Side-chain swaps in a minibinder for a Streptomycetaceae carrier protein

The starting design was a helical minibinder of 74 residues that laid its first two helices against a carrier domain-containing protein from Streptomycetaceae.

Target sequence: MTDPTEDIRRIWSTVLGTEVQDIDVNFFDAGGHSLLVMVLQEHLEELAVREIALEDLFEHPTIRAQAGLLAGGPATGAVPDAGLGARDRSQLLGRNRSETVEDRA

Starting binder: SLLARKLVKVFSLTYVPYVLRAVDQGAPREVIEYRRDFFRGDYEIIKRFIDESGLPELEEAKEEVKRIFEEALN

Predicted starting complex, target first:
Amino acid sequence: MTDPTEDIRRIWSTVLGTEVQDIDVNFFDAGGHSLLVMVLQEHLEELAVREIALEDLFEHPTIRAQAGLLAGGPATGAVPDAGLGARDRSQLLGRNRSETVEDRA
Amino acid sequence: SLLARKLVKVFSLTYVPYVLRAVDQGAPREVIEYRRDFFRGDYEIIKRFIDESGLPELEEAKEEVKRIFEEALN
């Protein structure tokens, strides 16, 4: 089975009305807004065949992060620096010290 | 209604991490203004959606979203 990344990318392109190629772009930076988050939620729930909390979408704001969410990993940790508006995160004024789910040895 | 609560919730979730975090961290003025403009646009979109819906049960959500928006600008 392929991972859901391509399916999610297609959902984002449908929801946003434009082709989305960058799987690391934040939904709001790609043209999203609060109403579209609700539409995105419906599409993602259909794909995953389960309910997905709105809070999870804000904690997983990129295609890559949502692929991890849908792949069934328990939400035990925060998504690494994938917050809203990644370009203008706290790195402009200081460091964001977040645990990463994708850490390697 | 469930839809009304969902609209208020999603608007609140946008405001807190996107605008307030930048202010709390002392981001440059232009970053804060950019994020505030985004938040204003988001408010207008939700307001228009509620108005065009014609659903009276969403009037409470419209008032609550307005309150959140006005508090965010103060």

Every structure and binding outcome here is a prediction from a modeled interface, not a measurement.

Along binder helix 1, Leu7, Val10 and Leu13 covered a largely hydrophobic target patch comprising Val37, Met38, Leu54 and Phe58. Around it, binder Lys6 hydrogen-bonded to target Gln41, binder Lys9 formed a salt bridge with target Glu55, and binder Thr14 hydrogen-bonded to target Ser34. From binder helix 2, Asp42 engaged both the backbone and side chain of that serine, Phe38 met target Phe28, and Ile45 and Phe49 rested on target Leu35. Each variant was made from, and compared with, the best design so far, called the reference.

1. I46L left predicted binding about the same and was not kept. On binder helix 2, the isoleucine had only grazed target Ser34 and Leu35, whereas leucine settled against Leu35 in a shifted pose. The closer hydrophobic contact brought no evident advantage.

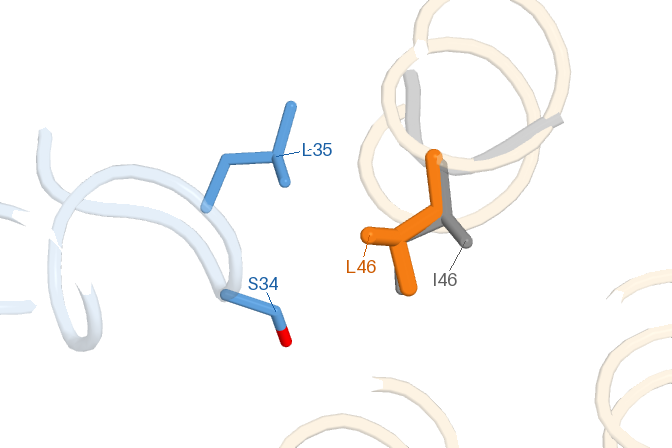
I46L near target Ser34 and Leu35, with the old binder overlaid on the new pose, the old side chain gray, the new one orange and target residues blue. Each close-up shows one of several predicted models, with close polar atoms joined by dashes; only those that persist from model to model count as bonds in the text.

2. L7Q+T14L+D42N ranked far worse and was dropped. No reliable placement emerged for the binder. In the reference, its Leu7 lay on target Met38, while its Thr14 and Asp42 both hydrogen-bonded to target Ser34. Removing a hydroxyl and a negative charge together may have undermined the bonding around that serine, though the swaps were not tested apart.

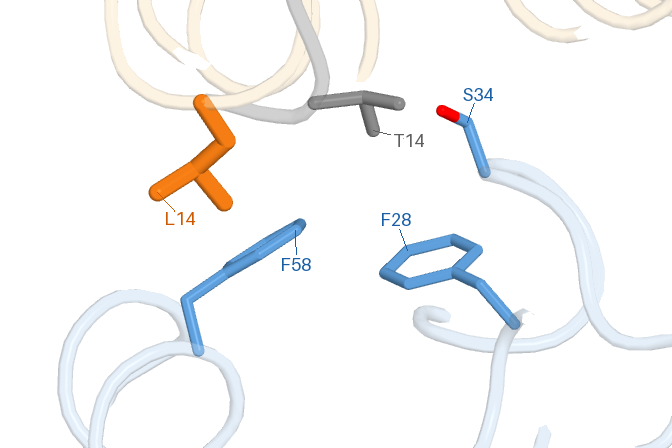
T14L with target Phe28, Ser34 and Phe58, the variant superposed on the earlier pose.

3. L3F+L7Q+P17H was predicted to bind far better and became the reference. All three swaps lay on binder helix 1. Phe3 rested on target Met38, which leucine had only brushed; Gln7 kept the contact with target Met38 and added Leu35; and His17 lay against target Phe58, whereas proline had met target Leu84. The pose moved, bringing binder Tyr18 against target Asp29. Aromatic rings pair well with methionine, and replacing a proline can relieve a distorted helix, but no single swap could be given the credit.

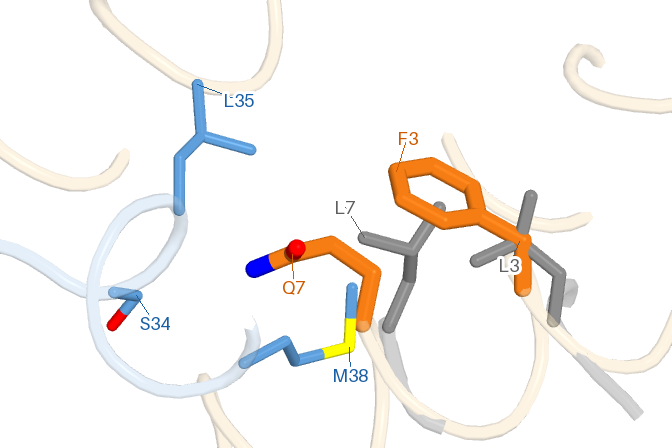
L7Q and L3F beside target Ser34, Leu35 and Met38.

4. H17N+R35N+D42N was computed to be strongly unfavorable, and the reference stood. The variant had no dependable pose. Before the swaps, binder His17 touched target Phe58, binder Arg35 just reached target Asp29, and binder Asp42 held target Ser34. D42N was shared with variant 2, which suggested that a neutral amide might be a poor substitute for this carboxylate.

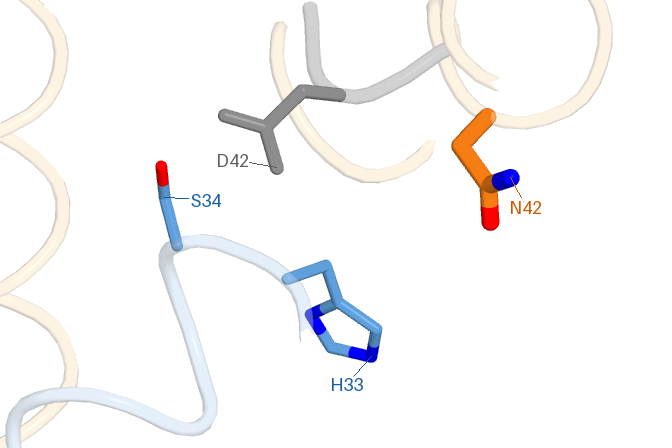
D42N with target His33 and Ser34, the variant placed in the earlier pose.

5. K6L+V10L+Y18R was expected to reduce affinity sharply and was discarded. Its new contacts could not be read with confidence. Binder Lys6 had rested on target Met38, and binder Val10 had sat among target Ser34, Val37, Leu54 and Phe58, where leucine may have been too large. Arginine also replaced the ring of binder Tyr18, which had covered target Asn26, Phe28 and Asp29 and hydrogen-bonded to the last.

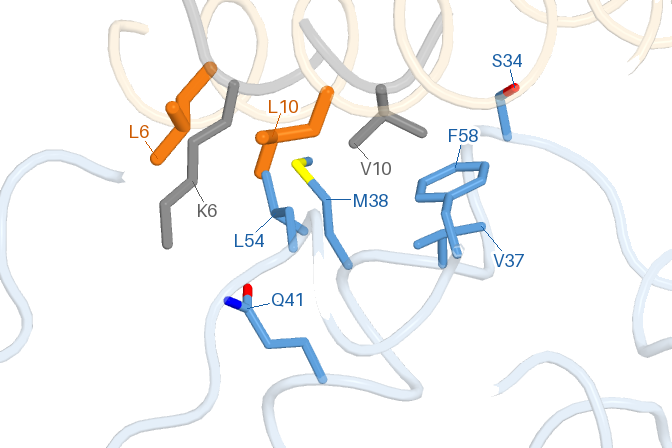
V10L and K6L, overlaid on the earlier pose, among target Ser34, Val37, Met38, Gln41, Leu54 and Phe58.

6. F69L was predicted to improve binding and was carried forward in the new reference. This position on binder helix 3 made no lasting target contact with either side chain. The pose nevertheless shifted, and binder Arg35 gained a salt bridge with target Asp29. The smaller residue may have altered how the binder's helices fitted together, an indirect effect that its own contacts could not establish.

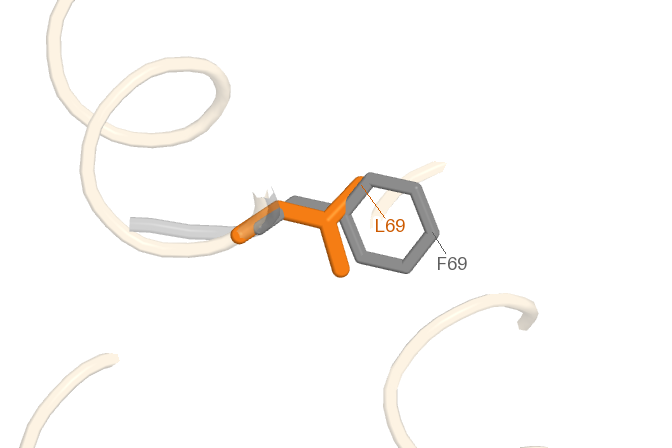
F69L, with no target residue near enough to be drawn.

7. H17Y, on its own, ranked far worse, so histidine stayed. Binder His17 had leaned on target Phe58, and with tyrosine the complex could not be modeled convincingly. Although tyrosine is often a good partner for phenylalanine, its longer side chain may not have fitted here.

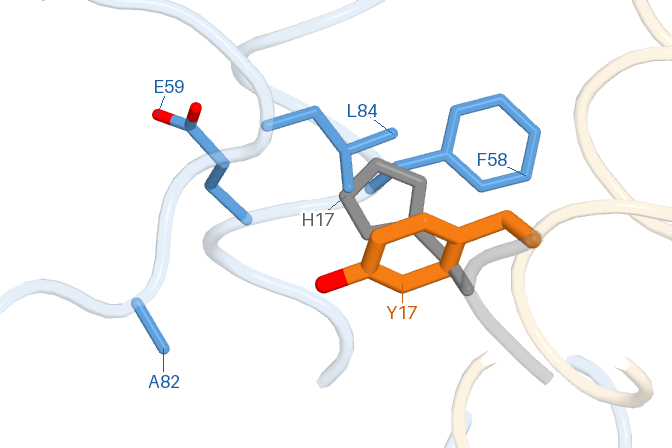
H17Y in the earlier pose, with target Phe58, Glu59, Ala82 and Leu84.

8. V10M+L13I+T14I was predicted to impair binding severely and was set aside. The binder's position became uncertain. Its Val10 had occupied the middle of the hydrophobic patch, its Leu13 had covered target Leu54, Glu55 and Phe58, and its Thr14 had bonded to target Ser34. All the replacements were hydrophobic, so shape probably mattered as well as greasiness: methionine is longer than valine, and isoleucine branches nearer the backbone than leucine.

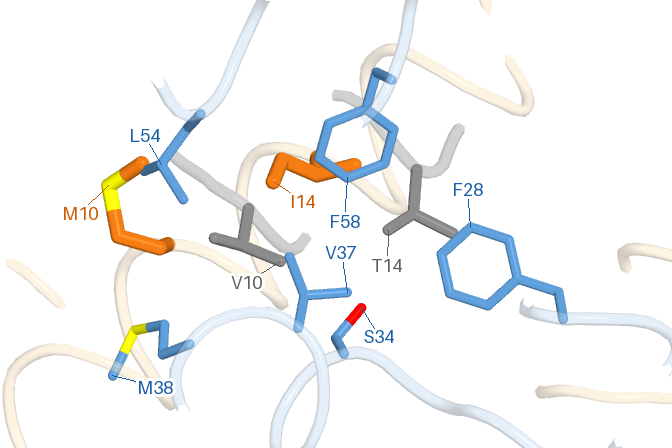
V10M and T14I superposed on the earlier pose, with target Phe28, Ser34, Val37, Met38, Leu54 and Phe58.

9. K6R+Y18F+Y34F was predicted to bind far worse and was not retained. In a shifted pose, binder Arg6 kept the hydrogen bond to target Gln41 and the contact with Met38, but no longer reached Leu54. Binder Phe18 stayed on target Phe28 and Asp29, yet lost Asn26 and the hydrogen bond to Asp29. Binder position 34 gave up a glancing contact with the same aspartate. The missing Tyr18 hydroxyl was a plausible cause, though not an isolated one.

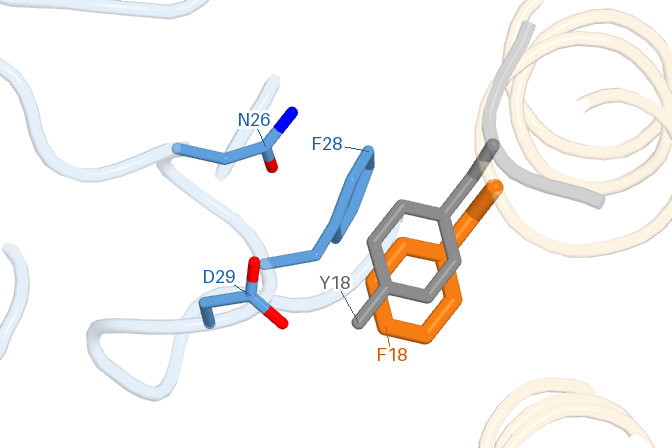
Y18F against target Asn26, Phe28 and Asp29.

10. D42T alone was computed to be highly unfavorable and was rejected. Threonine still touched target Ser34 but made neither of the aspartate's hydrogen bonds. As the binder moved, its Thr14 lost the bond to that serine, its Val10 left target Met38, and its Ile46 left target Leu35. New contacts from binder Phe3, Gln7 and Lys9 did not compensate. This was direct evidence for Asp42, whose carboxylate probably fixed the pose by accepting bonds from both the serine's backbone amide and its hydroxyl.

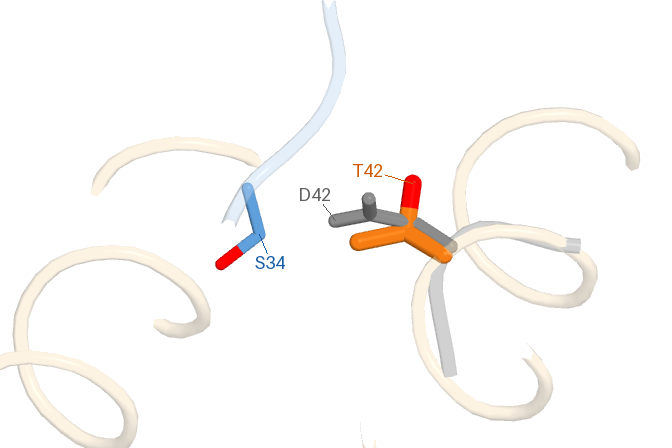
D42T at target Ser34, with the old binder superposed on the new pose.

11. Q7L+T14L+H17N ranked about level with the reference, which was kept. Binder Leu7 still lay on target Leu35 and Met38, binder Leu14 touched target Phe28 and now Phe58, and binder Asn17 preserved the contact with that Phe58. Binder positions 7 and 14 both lost their hydrogen bonds to target Ser34, and the shift drew binder Ile45 and Ile46 off target Leu35. Those bonds thus seemed dispensable with Asp42 present, perhaps offset by new packing. Tolerance of T14L and H17N here also pointed toward D42N as the problem in variants 2 and 4.

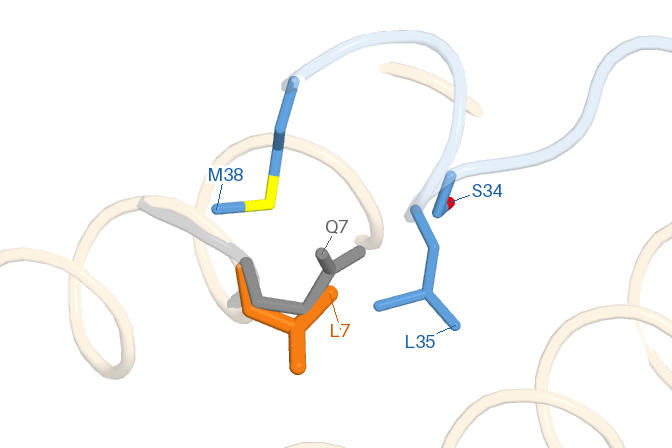
Q7L with target Ser34, Leu35 and Met38, the old binder overlaid on the new pose.

12. K9L+D42H+F49L was expected to reduce affinity greatly and went no further. There was no trustworthy pose to inspect. The swaps removed the lysine paired with target Glu55, the carboxylate holding target Ser34 and the ring resting on target Leu35. Given variant 10, losing binder Asp42 may have been enough by itself.

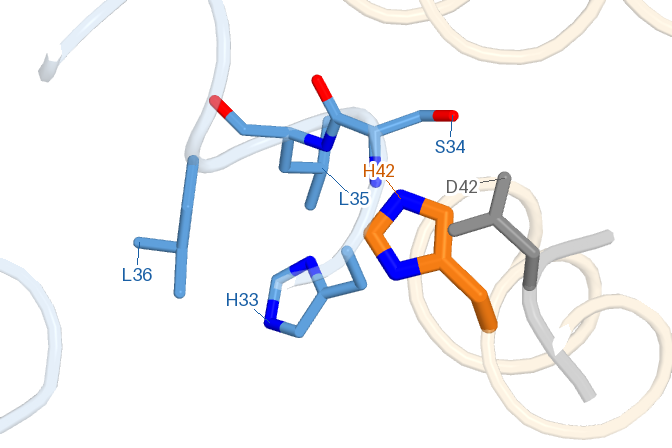
D42H placed in the earlier pose beside target His33, Ser34, Leu35 and Leu36.

13. K9L+Y18I+F49L ranked far below the reference and was dropped. Even with Asp42 intact, the binder found no well-defined placement. Isoleucine offers neither the flat ring nor the hydroxyl that binder Tyr18 had presented to target Asn26, Phe28 and Asp29. Removing the salt bridge to target Glu55 or shrinking the cover over target Leu35 could also have contributed.

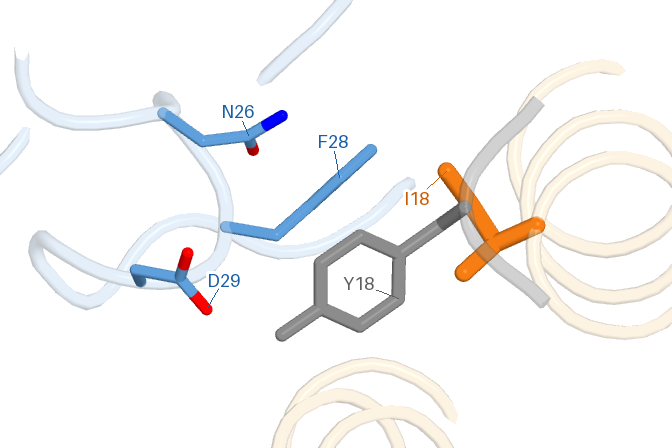
Y18I overlaid on the earlier pose, with target Asn26, Phe28 and Asp29.

14. K6L+V10F+H17F was predicted to bind much worse, leaving the reference unchanged. The model gave no convincing arrangement. Leucine could not supply binder Lys6's hydrogen bond to target Gln41, and phenylalanine probably crowded the site filled by binder Val10. At binder position 17, facing target Phe58, the six-membered ring recalled the tyrosine of variant 7.

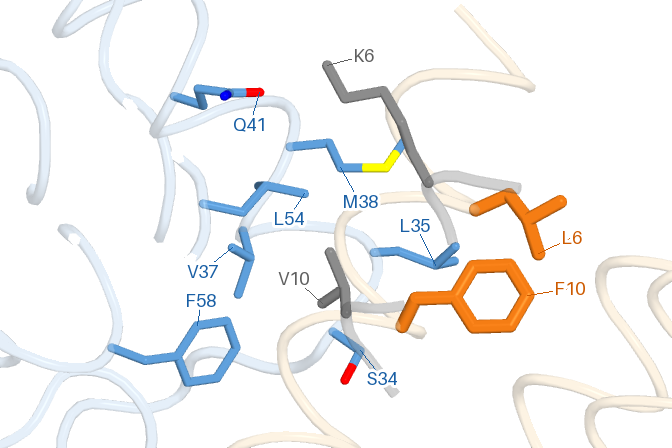
V10F and K6L in the earlier pose, with target Ser34, Leu35, Val37, Met38, Gln41, Leu54 and Phe58.

15. F3L+F11T+I45T was computed to be very unfavorable and was discarded. Its pose was too uncertain to interpret. Binder Phe3 had rested on target Met38 and binder Ile45 on target His33 and Leu35, while binder Phe11 had scarcely reached target Ser34. Small, polar threonines may have weakened both the interface and the binder's own core, although the contacts could not settle this.

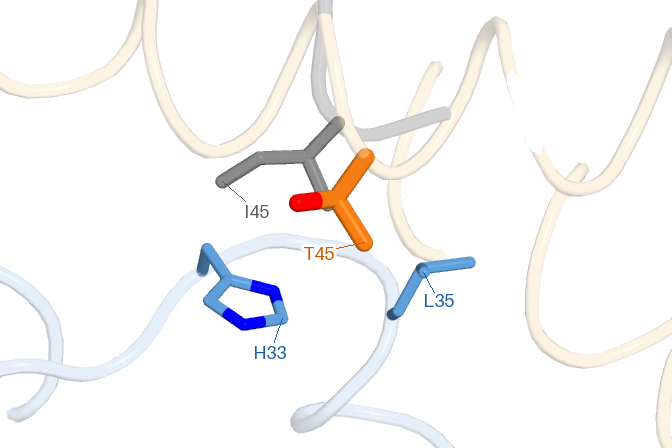
I45T near target His33 and Leu35, the variant superposed on the earlier pose.

16. F3L+Q7F+F38W made little difference to expected affinity and was not adopted. Binder Leu3 only skimmed target Met38, while binder Phe7 covered target Leu35 and Met38 without glutamine's bond to the Ser34 backbone. Binder Trp38 kept target Phe28 and extended to His33. With the shift, binder Thr14 gained target Phe58 and binder Ile45 lost target Leu35. Gains and losses apparently balanced, and tolerance of F3L made the threonines the likelier culprits in variant 15.

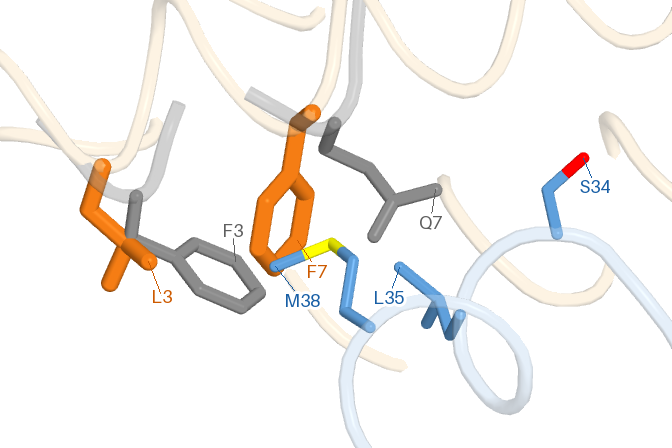
Q7F and F3L alongside target Ser34, Leu35 and Met38.

17. F11Y+D42G+I45M was predicted to impair binding greatly and was not kept. Binder Tyr11 remained marginal to the interface, and binder Met45 held target Leu35 but not His33. Glycine at binder position 42 made no persistent contact, and in the altered pose binder Gln7 and Thr14 also lost their bonds to target Ser34. As in variant 10, removing the aspartate seemed to unsettle neighboring interactions.

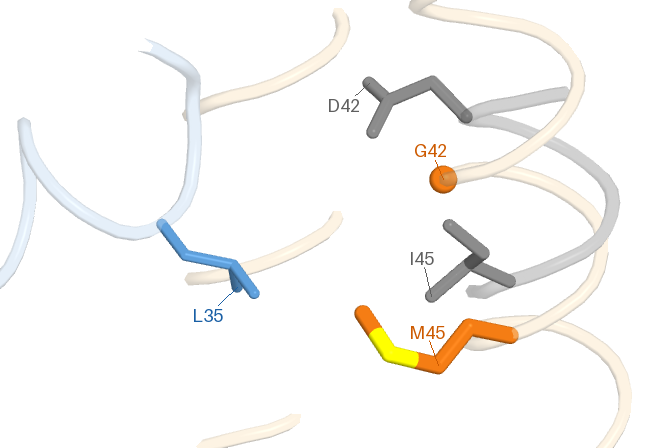
I45M and D42G with target Leu35, the old binder laid over the new pose.

The best design overall was variant 6, carrying L3F+L7Q+P17H+F69L. It ranked far better than the start, and its interface was modeled with confidence. That interface also included a hydrogen bond from binder Arg21 to the backbone of target Ala82.

Final binder: SLFARKQVKVFSLTYVHYVLRAVDQGAPREVIEYRRDFFRGDYEIIKRFIDESGLPELEEAKEEVKRILEEALN

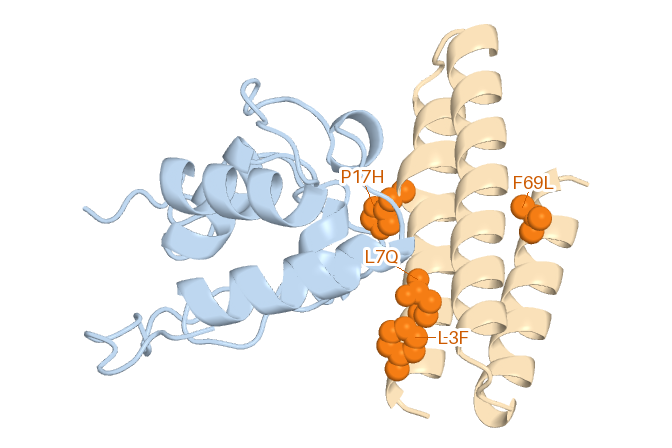
The whole final complex, with the target pale blue, the binder pale orange and side chains that differ from the start as orange spheres.

For this target, the predictions favored an aspartate at binder position 42, bonded to the backbone and side chain of target Ser34. Every variant with asparagine, threonine, histidine or glycine there ranked far worse, though only threonine was tested alone. They also favored compact binder Val10, flanked by Leu13, on the target's hydrophobic patch, and binder Tyr18, with a ring for target Phe28 and a hydroxyl for Asp29. Hydrophobic binder residues at 45, 46 and 49 covered target Leu35, while binder Lys6, Lys9 and Arg35 supplied polar partners for target Gln41, Glu55 and Asp29. Support for most of these came only from combined swaps.

Binder positions 3, 7, 14 and 38 were more forgiving, accepting other hydrophobic side chains in the combinations that ranked level, and leucine was preferred to phenylalanine at 69, away from the interface. Binder position 17 suited histidine and, in one combination, asparagine against target Phe58. The predictions argued against tyrosine there and against replacing Asp42, and more tentatively against enlarging Val10, replacing Tyr18, or putting small polar residues at binder positions 11 and 45.